# Substitutions in a nanobody directed against a Microbacteriaceae restriction endonuclease

The target is a restriction endonuclease from Microbacteriaceae, or possibly one domain of it: MPTTPSELVHVITRTPLRYATEAQLQEQLAAALTASGNDVTREVVLSDGSSRIDLMVGRIGLEVKVKGSLPDVRRQLSRYARTGDLDALILVTTRSAHHTIPATLAGIPLHLCSLVGVRL

The starting binder is a nanobody (VHH): QVQLVESGGGLAKPGGSLRLSCVATGTIGRIDLMGWYRQAPGKDRELVAEIDSDGIIDYADSVKGRFTISRDDAKNAVYLQMSDLKSEDTAVYYCNINVVYESSGSNRVSEYWGQGTRVTVSS

The two are predicted to dock like this:
Amino acid sequence: MPTTPSELVHVITRTPLRYATEAQLQEQLAAALTASGNDVTREVVLSDGSSRIDLMVGRIGLEVKVKGSLPDVRRQLSRYARTGDLDALILVTTRSAHHTIPATLAGIPLHLCSLVGVRL
Amino acid sequence: QVQLVESGGGLAKPGGSLRLSCVATGTIGRIDLMGWYRQAPGKDRELVAEIDSDGIIDYADSVKGRFTISRDDAKNAVYLQMSDLKSEDTAVYYCNINVVYESSGSNRVSEYWGQGTRVTVSS
């Protein structure tokens, strides 16, 4: 069954998550997505040979951020988008400061998955 | 409910120093990330500095070497020591924290903002 970025975001937002670190959050996300029937790969090196994205489901890339400035996050995700490996990006963030990230980076749709109780 | 009480803003001359303080009260969760943002008139709010629970710090390039962030977990406080102030540092400075609340087998992240404290740097 084809999986959409919106379906993955829905799984994440309705799943109870327990974490203290970004690494634990990544583990919890991978487990939640796998339990929902997705084939999840972790720490995937992209075709540029140097970019590494936290999670992938098919050609949907997921990156987890618990800190960092919006310009840095945008620069990193734009680099991933330019590889051509991805049909979509999901930014999973605990920071409202990331909520103004553009919905398209280098021609790739970006879906915001906020773990803060308020969505922008 | 969590309240952030900010202090330490005011007027400074170029080259001067100010120390901002922010104390979080009312939290029953774990404070994870603490930081300072600023917003100048007509500009977007931008990260100045942040410090996580492991003590890992990130600074905006424009303040590196001039500003120092620190936290005191016993007081639930975060501080910004601002030195060598410049006119471009003029802004309202906002304290920002993430609190992780634990429940039965899960976490909830809540974010809180201070009311802002004005810093004005002028000759």

The site comprises the target's loop from Pro16 to Ala20, the stretch from Lys67 to Asp72, and the segment from Thr94 to Ala97. Arg18, Lys67 and Arg95 supply positive charge, and Tyr19 an aromatic surface. Residues are numbered sequentially along each chain, not by an antibody scheme.

All structures and binding effects described here are calculated, not measured. Each candidate derives from, and is compared with, the best design so far, called the parent.

1. Arg30 to Leu alters a CDR1 residue that rests against the target's Ala20. The candidate underperforms in silico, and the parent stays. Leucine scarcely reaches Ala20, suggesting that arginine's length is useful here.

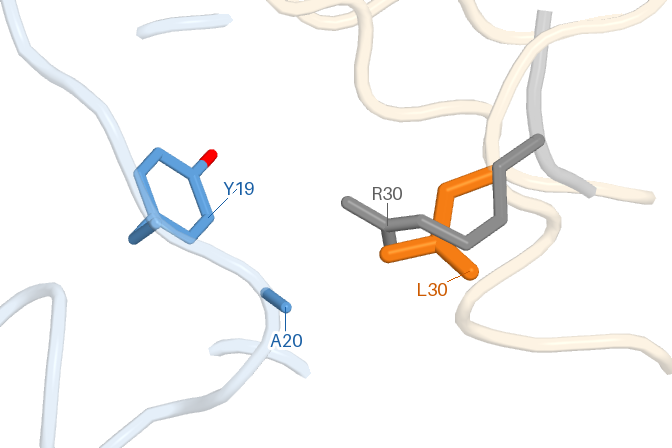
Arg30 to Leu beside target Tyr19 and Ala20, with the old side chain gray, the new one orange and target residues blue. Here and below, any dashes link polar atoms that lie close in one sampled model; the discussion ignores those that don't recur across predictions.

2. Leu33 to Phe, also in CDR1, replaces a side chain lying against target Lys67 and Arg95. Predicted affinity is far lower. No reliable binding arrangement emerges, perhaps because the space between those long side chains suits leucine's shape better than a rigid ring.

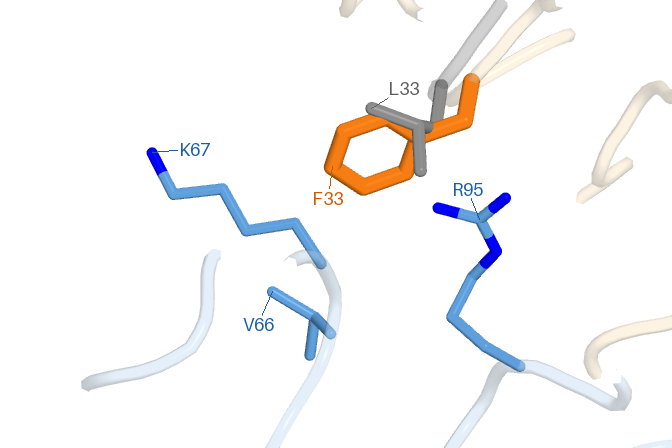
Leu33 to Phe with target Val66, Lys67 and Arg95.

3. Glu111 in CDR3 forms a salt bridge with target Arg95 and hydrogen-bonds to both the side chain and backbone of Ser96. Glu111 to Tyr is expected to hurt greatly. The complex cannot be modelled with confidence; a bulky, neutral ring probably cannot replace the carboxylate.

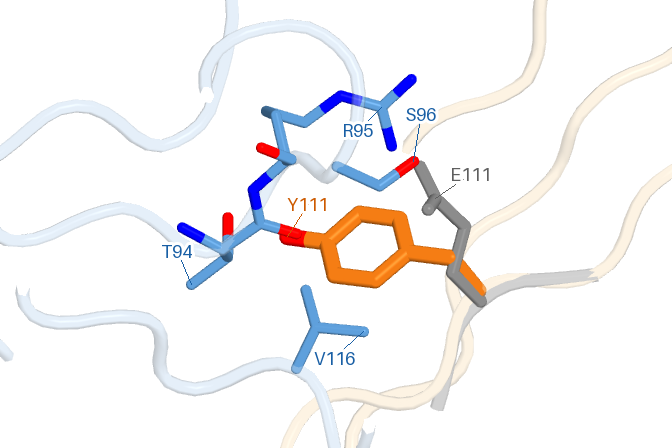
Glu111 to Tyr, laid onto the parent's pose, with target Thr94, Arg95, Ser96 and Val116.

4. Leu33 to Gly removes the side chain against target Lys67 and Arg95, while Val100 to Arg changes a CDR3 residue that only grazes target Tyr19. The pair is far inferior by the score and gives no dependable pose. Lost packing or added positive charge near a basic site could be responsible.

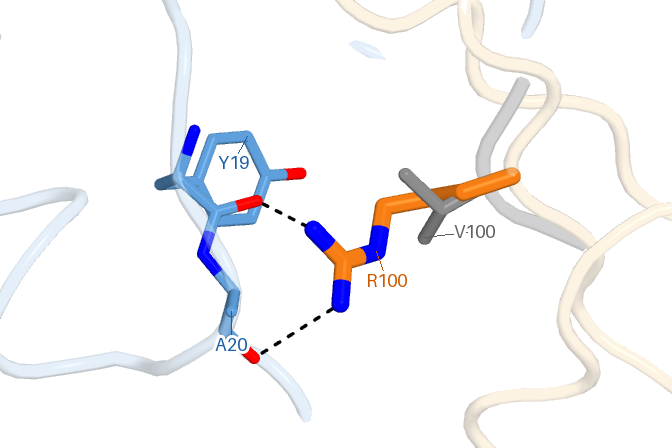
Val100 to Arg with target Tyr19 and Ala20.

5. Two CDR3 substitutions come together: Asn96 to Asp, at a residue hydrogen-bonded to target Arg95, and Val100 to Trp, at the marginal contact with Tyr19. The candidate outperforms in silico and becomes the parent. Asp96 makes a salt bridge with Arg95, and Trp100 spreads across target Tyr19, Ala20, Thr21 and Val66. Both charge pairing and greater buried surface are plausible gains, but their shares cannot be separated.

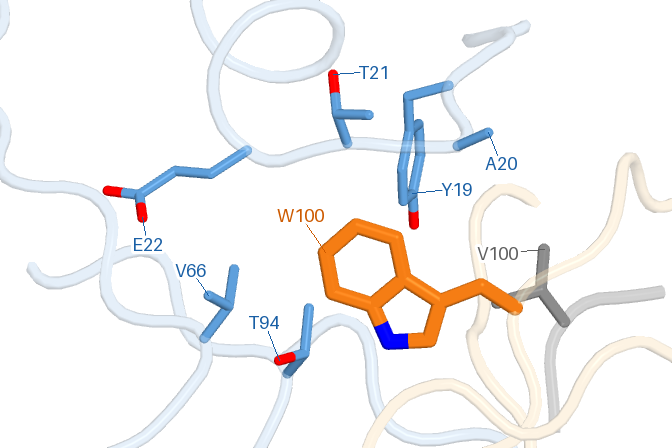
Val100 to Trp with target Tyr19, Ala20, Thr21, Glu22, Val66 and Thr94.

6. Val109 to Ile enlarges a CDR3 residue that sits against target Tyr19 and Thr94 and pairs its backbone with Leu115 and Gly117. Predicted affinity is lower. Isoleucine keeps these contacts, but the binder's neighbouring Arg108 loses its hold on target Ser114, Val116 and Gly117. The extra methyl group may disturb a snug fit.

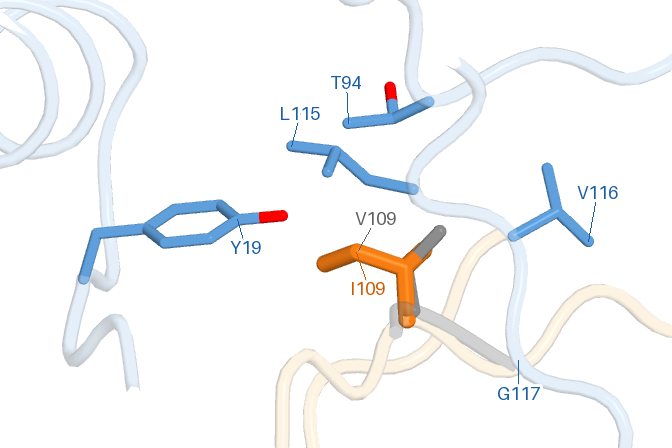
Val109 to Ile with target Tyr19, Thr94, Leu115, Val116 and Gly117.

7. Ile56 to Gly trims a CDR2 residue that brushes target Lys67, and Glu111 to Asn neutralises the partner of target Arg95 and Ser96. Together they are expected to hurt considerably. Gly56 has no stable contact, and Asn111 retains the hydrogen bonds to Ser96 but not the salt bridge. The missing charge is a likely cause, although glycine may contribute.

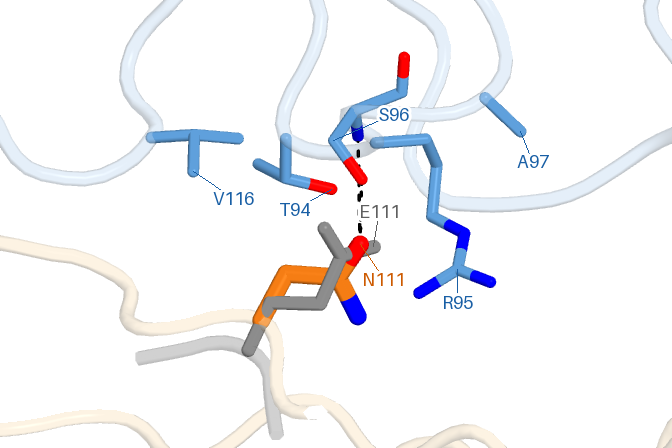
Glu111 to Asn with target Thr94, Arg95, Ser96, Ala97 and Val116.

8. Asn107 in CDR3 hydrogen-bonds to the target backbone at Ile12, Thr15 and Leu17. With Asn107 to Val, the candidate underperforms in silico by a wide margin. Valine touches Tyr19 and pairs with Leu17 through its backbone, but has no polar side chain to replace the amide's bonds, which probably explains the loss. The binder's Trp100 also parts from target Val66.

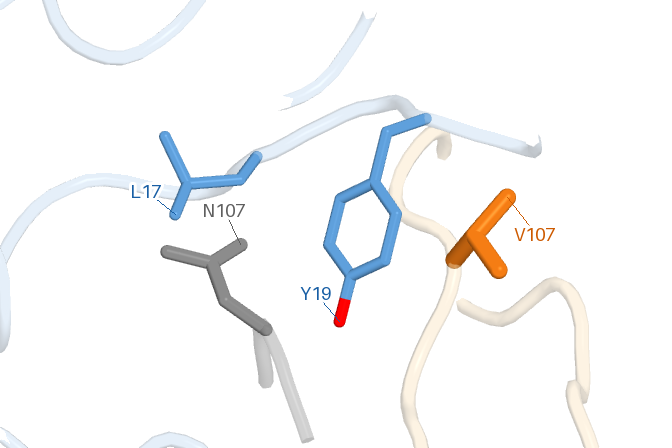
Asn107 to Val, with the parent laid onto the new pose, beside target Leu17 and Tyr19.

9. Leu33 to Lys places a charge at the contact with target Lys67 and Arg95, and Asn107 to Ser shortens the residue bonded to the target backbone around Leu17. Predicted affinity is much lower, and no convincing complex forms. Repulsion at position 33 and insufficient reach at 107 are both possible.

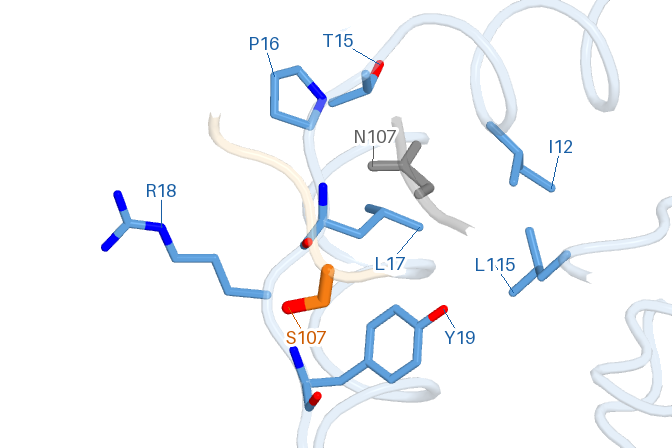
Asn107 to Ser, laid onto the parent's pose, with target Ile12, Thr15 to Tyr19 and Leu115.

10. Trp100 to Tyr exchanges the ring covering target Tyr19, Ala20, Thr21 and Val66 for a smaller one. The result is markedly inferior by the score. Tyrosine lies against Arg18 and Tyr19 and hydrogen-bonds to the Leu17 backbone, leaving the rest of the patch. The breadth of the indole seems to matter more than aromatic character alone.

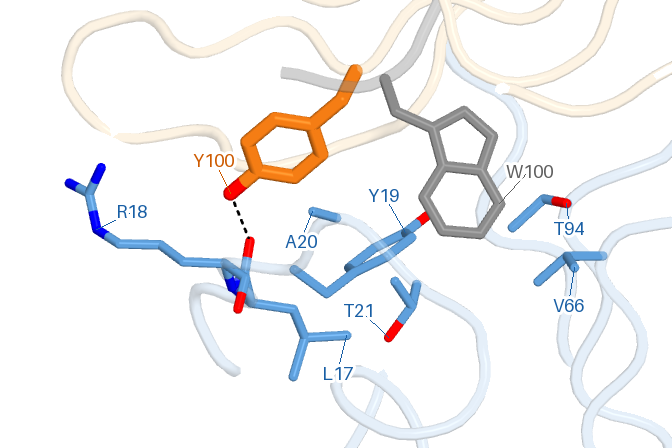
Trp100 to Tyr with target Leu17 to Thr21, Val66 and Thr94.

11. In CDR3, Asn98 to Lys replaces a hydrogen-bond partner of the target's Thr94 backbone, and Tyr112 to Asn removes a ring resting on target Arg119. This combination is expected to hurt severely, and its placement is uncertain. Lysine would bring positive charge near target Arg95, though the lost ring could matter too.

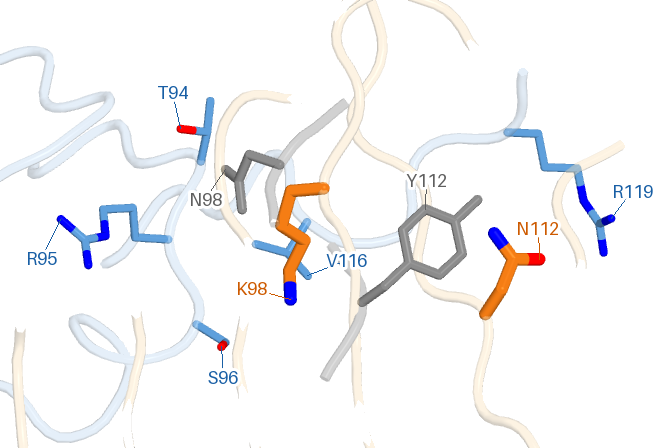
Asn98 to Lys and Tyr112 to Asn with target Thr94, Arg95, Ser96, Val116 and Arg119.

12. Glu111 to Asp shortens the acid that engages target Arg95 and Ser96 and also contacts Val116 and Arg119. The candidate is superior by the score and becomes the parent. Aspartate preserves the salt bridge and both Ser96 hydrogen bonds while giving up the other two partners, and the binder's Ser106 gains contacts with target Pro16 and Leu17. A shorter acid may hold the same charge pair with less flexibility, although the contacts do not settle this.

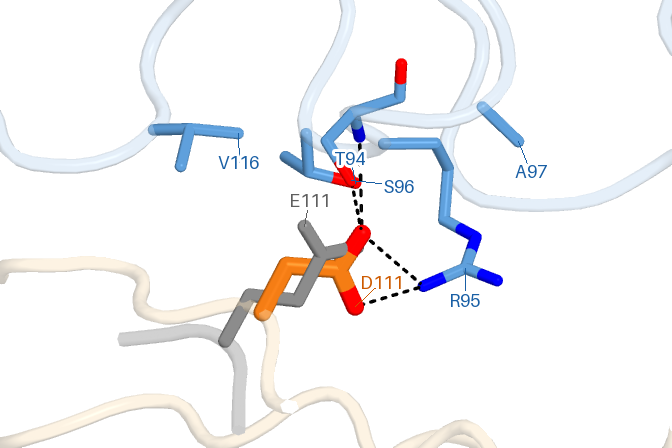
Glu111 to Asp with target Thr94, Arg95, Ser96, Ala97 and Val116.

13. Asp52 to Glu lengthens the CDR2 acid paired with target Lys67, and Ser103 to Arg changes a CDR3 residue whose backbone bonds to target Arg18. Predicted affinity falls sharply. Glu52 keeps the salt bridge, whereas Arg103 has no lasting contact. Repulsion from Arg18 is plausible, but neither substitution is tested alone.

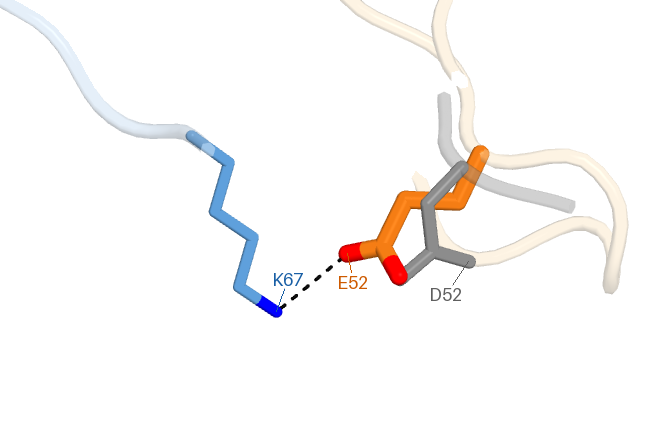
Asp52 to Glu with target Lys67.

14. Arg108 to Trp replaces a CDR3 residue lying against the like-charged target Arg119, while Val109 to Ser makes the contact with Tyr19 and Thr94 polar. The candidate strongly underperforms in silico and has no trustworthy pose. Any relief of repulsion may be outweighed by tryptophan's bulk or the loss of valine's packing.

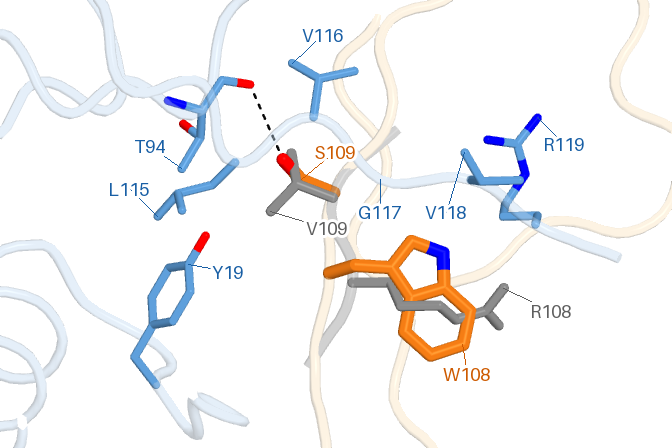
Arg108 to Trp and Val109 to Ser with target Tyr19, Thr94 and Leu115 to Arg119.

15. Glu50 to Arg reverses the charge of a CDR2 residue bonded to the target's Gly68 backbone, and Ser106 to Pro alters the CDR3 contact with Pro16 and Leu17. The pair is far inferior by the score, with no well-defined complex. Arginine may be repelled by the basic site, and proline may distort the loop.

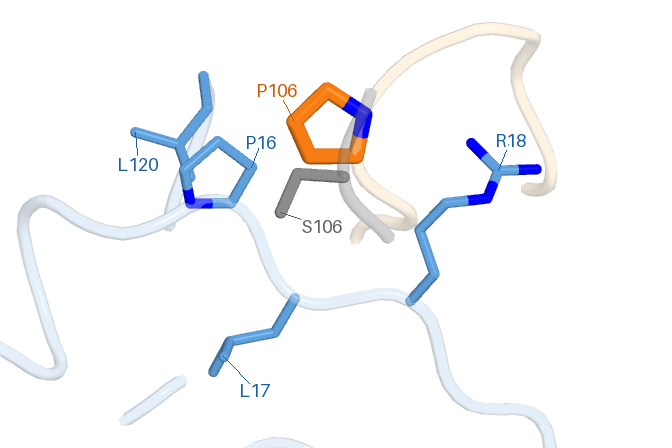
Ser106 to Pro, laid onto the parent's pose, with target Pro16, Leu17, Arg18 and Leu120.

16. In CDR2, Ile56 to Val shrinks the faint contact with target Lys67, and Asp58 to Glu lengthens an acid close to target Asp72. Predicted affinity is essentially unchanged, so the parent is retained. Val56 still only skims Lys67, and Glu58 makes no persistent contact, suggesting that both positions are peripheral.

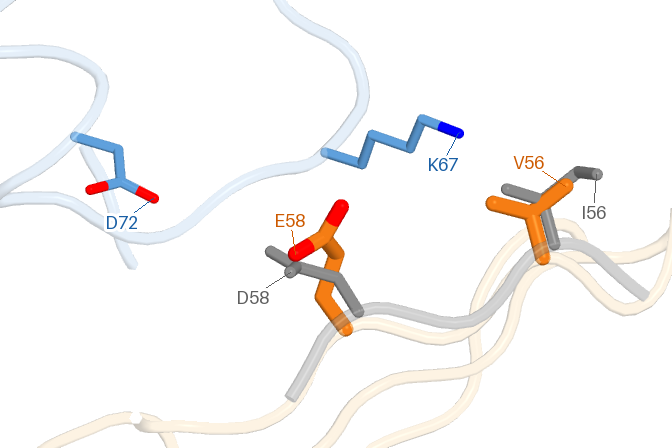
Ile56 to Val and Asp58 to Glu with target Lys67 and Asp72.

17. Ser103 to Asp adds an acid where the binder's backbone bonds to target Arg18, and Gly105 to Leu adds bulk at the edge of target Pro16 to Arg18. These substitutions are expected to hurt. Asp103 keeps the backbone bond without forming a salt bridge, Leu105 makes little contact, and the binder's Ser106 loses its bond to target Leu17. The loop may need glycine's flexibility.

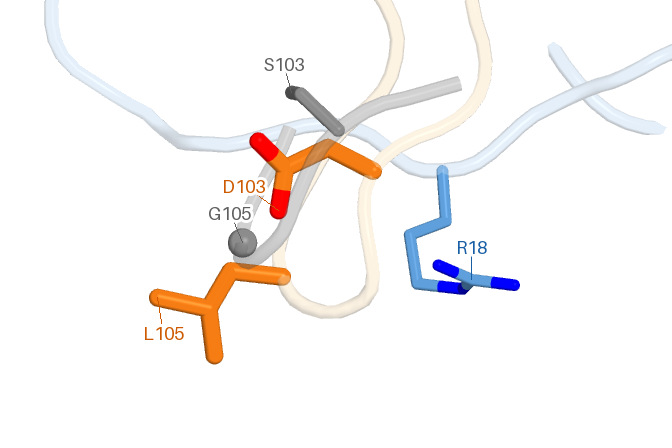
Ser103 to Asp and Gly105 to Leu with target Arg18.

18. Leu33 to Ile reshapes the contact with target Lys67 and Arg95, and Val109 to Ile enlarges that with Tyr19 and Thr94. The candidate is inferior by the score. Both residues keep their partners, Ile109 adds target Leu115, and the binder's Glu50 gains a salt bridge with target Arg95. These contacts do not explain the decline, though it agrees with the result for Ile109 alone in candidate 6.

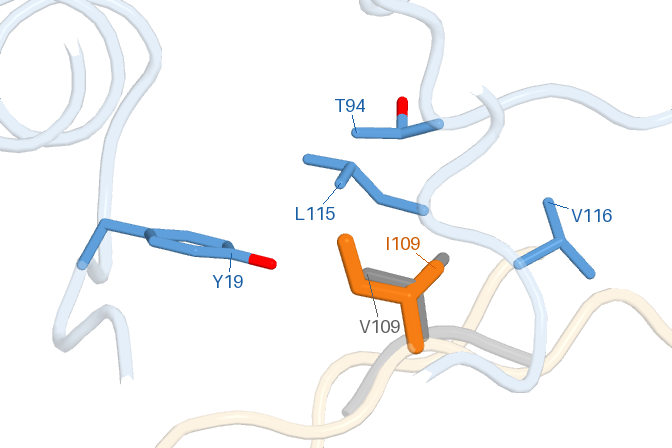
Val109 to Ile with target Tyr19, Thr94, Leu115 and Val116.

The best design overall is candidate 12, carrying Asn96 to Asp, Val100 to Trp and Glu111 to Asp. Its interface is confidently modelled, and it far outperforms the starting nanobody in silico. Its sequence is: QVQLVESGGGLAKPGGSLRLSCVATGTIGRIDLMGWYRQAPGKDRELVAEIDSDGIIDYADSVKGRFTISRDDAKNAVYLQMSDLKSEDTAVYYCDINVWYESSGSNRVSDYWGQGTRVTVSS

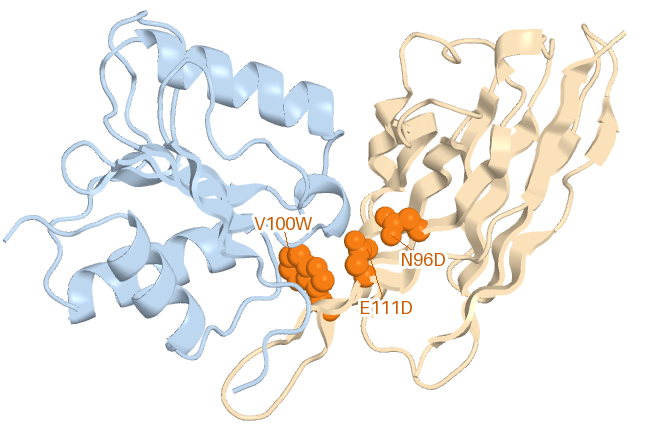
The whole final complex, with the target pale blue, the binder pale orange and side chains that differ from the start as orange spheres.

The predictions favor a binder that meets the target's basic residues with acids: aspartates at 96 and 111 for Arg95, the latter also bonding to Ser96, and an acid at 52 for Lys67. They favor closely fitted hydrophobic side chains, with tryptophan at 100 over target Tyr19 to Thr21 and Val66, leucine at 33 against Lys67 and Arg95, and valine at 109 against Tyr19 and Thr94. Asparagine at 107 suits the exposed backbone around target Leu17, arginine at 30 reaches Ala20, and positions 56 and 58 appear to tolerate conservative changes.

The predictions disfavor removing the charge at 111, shrinking the ring at 100, making 107 nonpolar, and enlarging 33 or 109. New lysines or arginines facing this site also seem best avoided, although each was tested only alongside another substitution.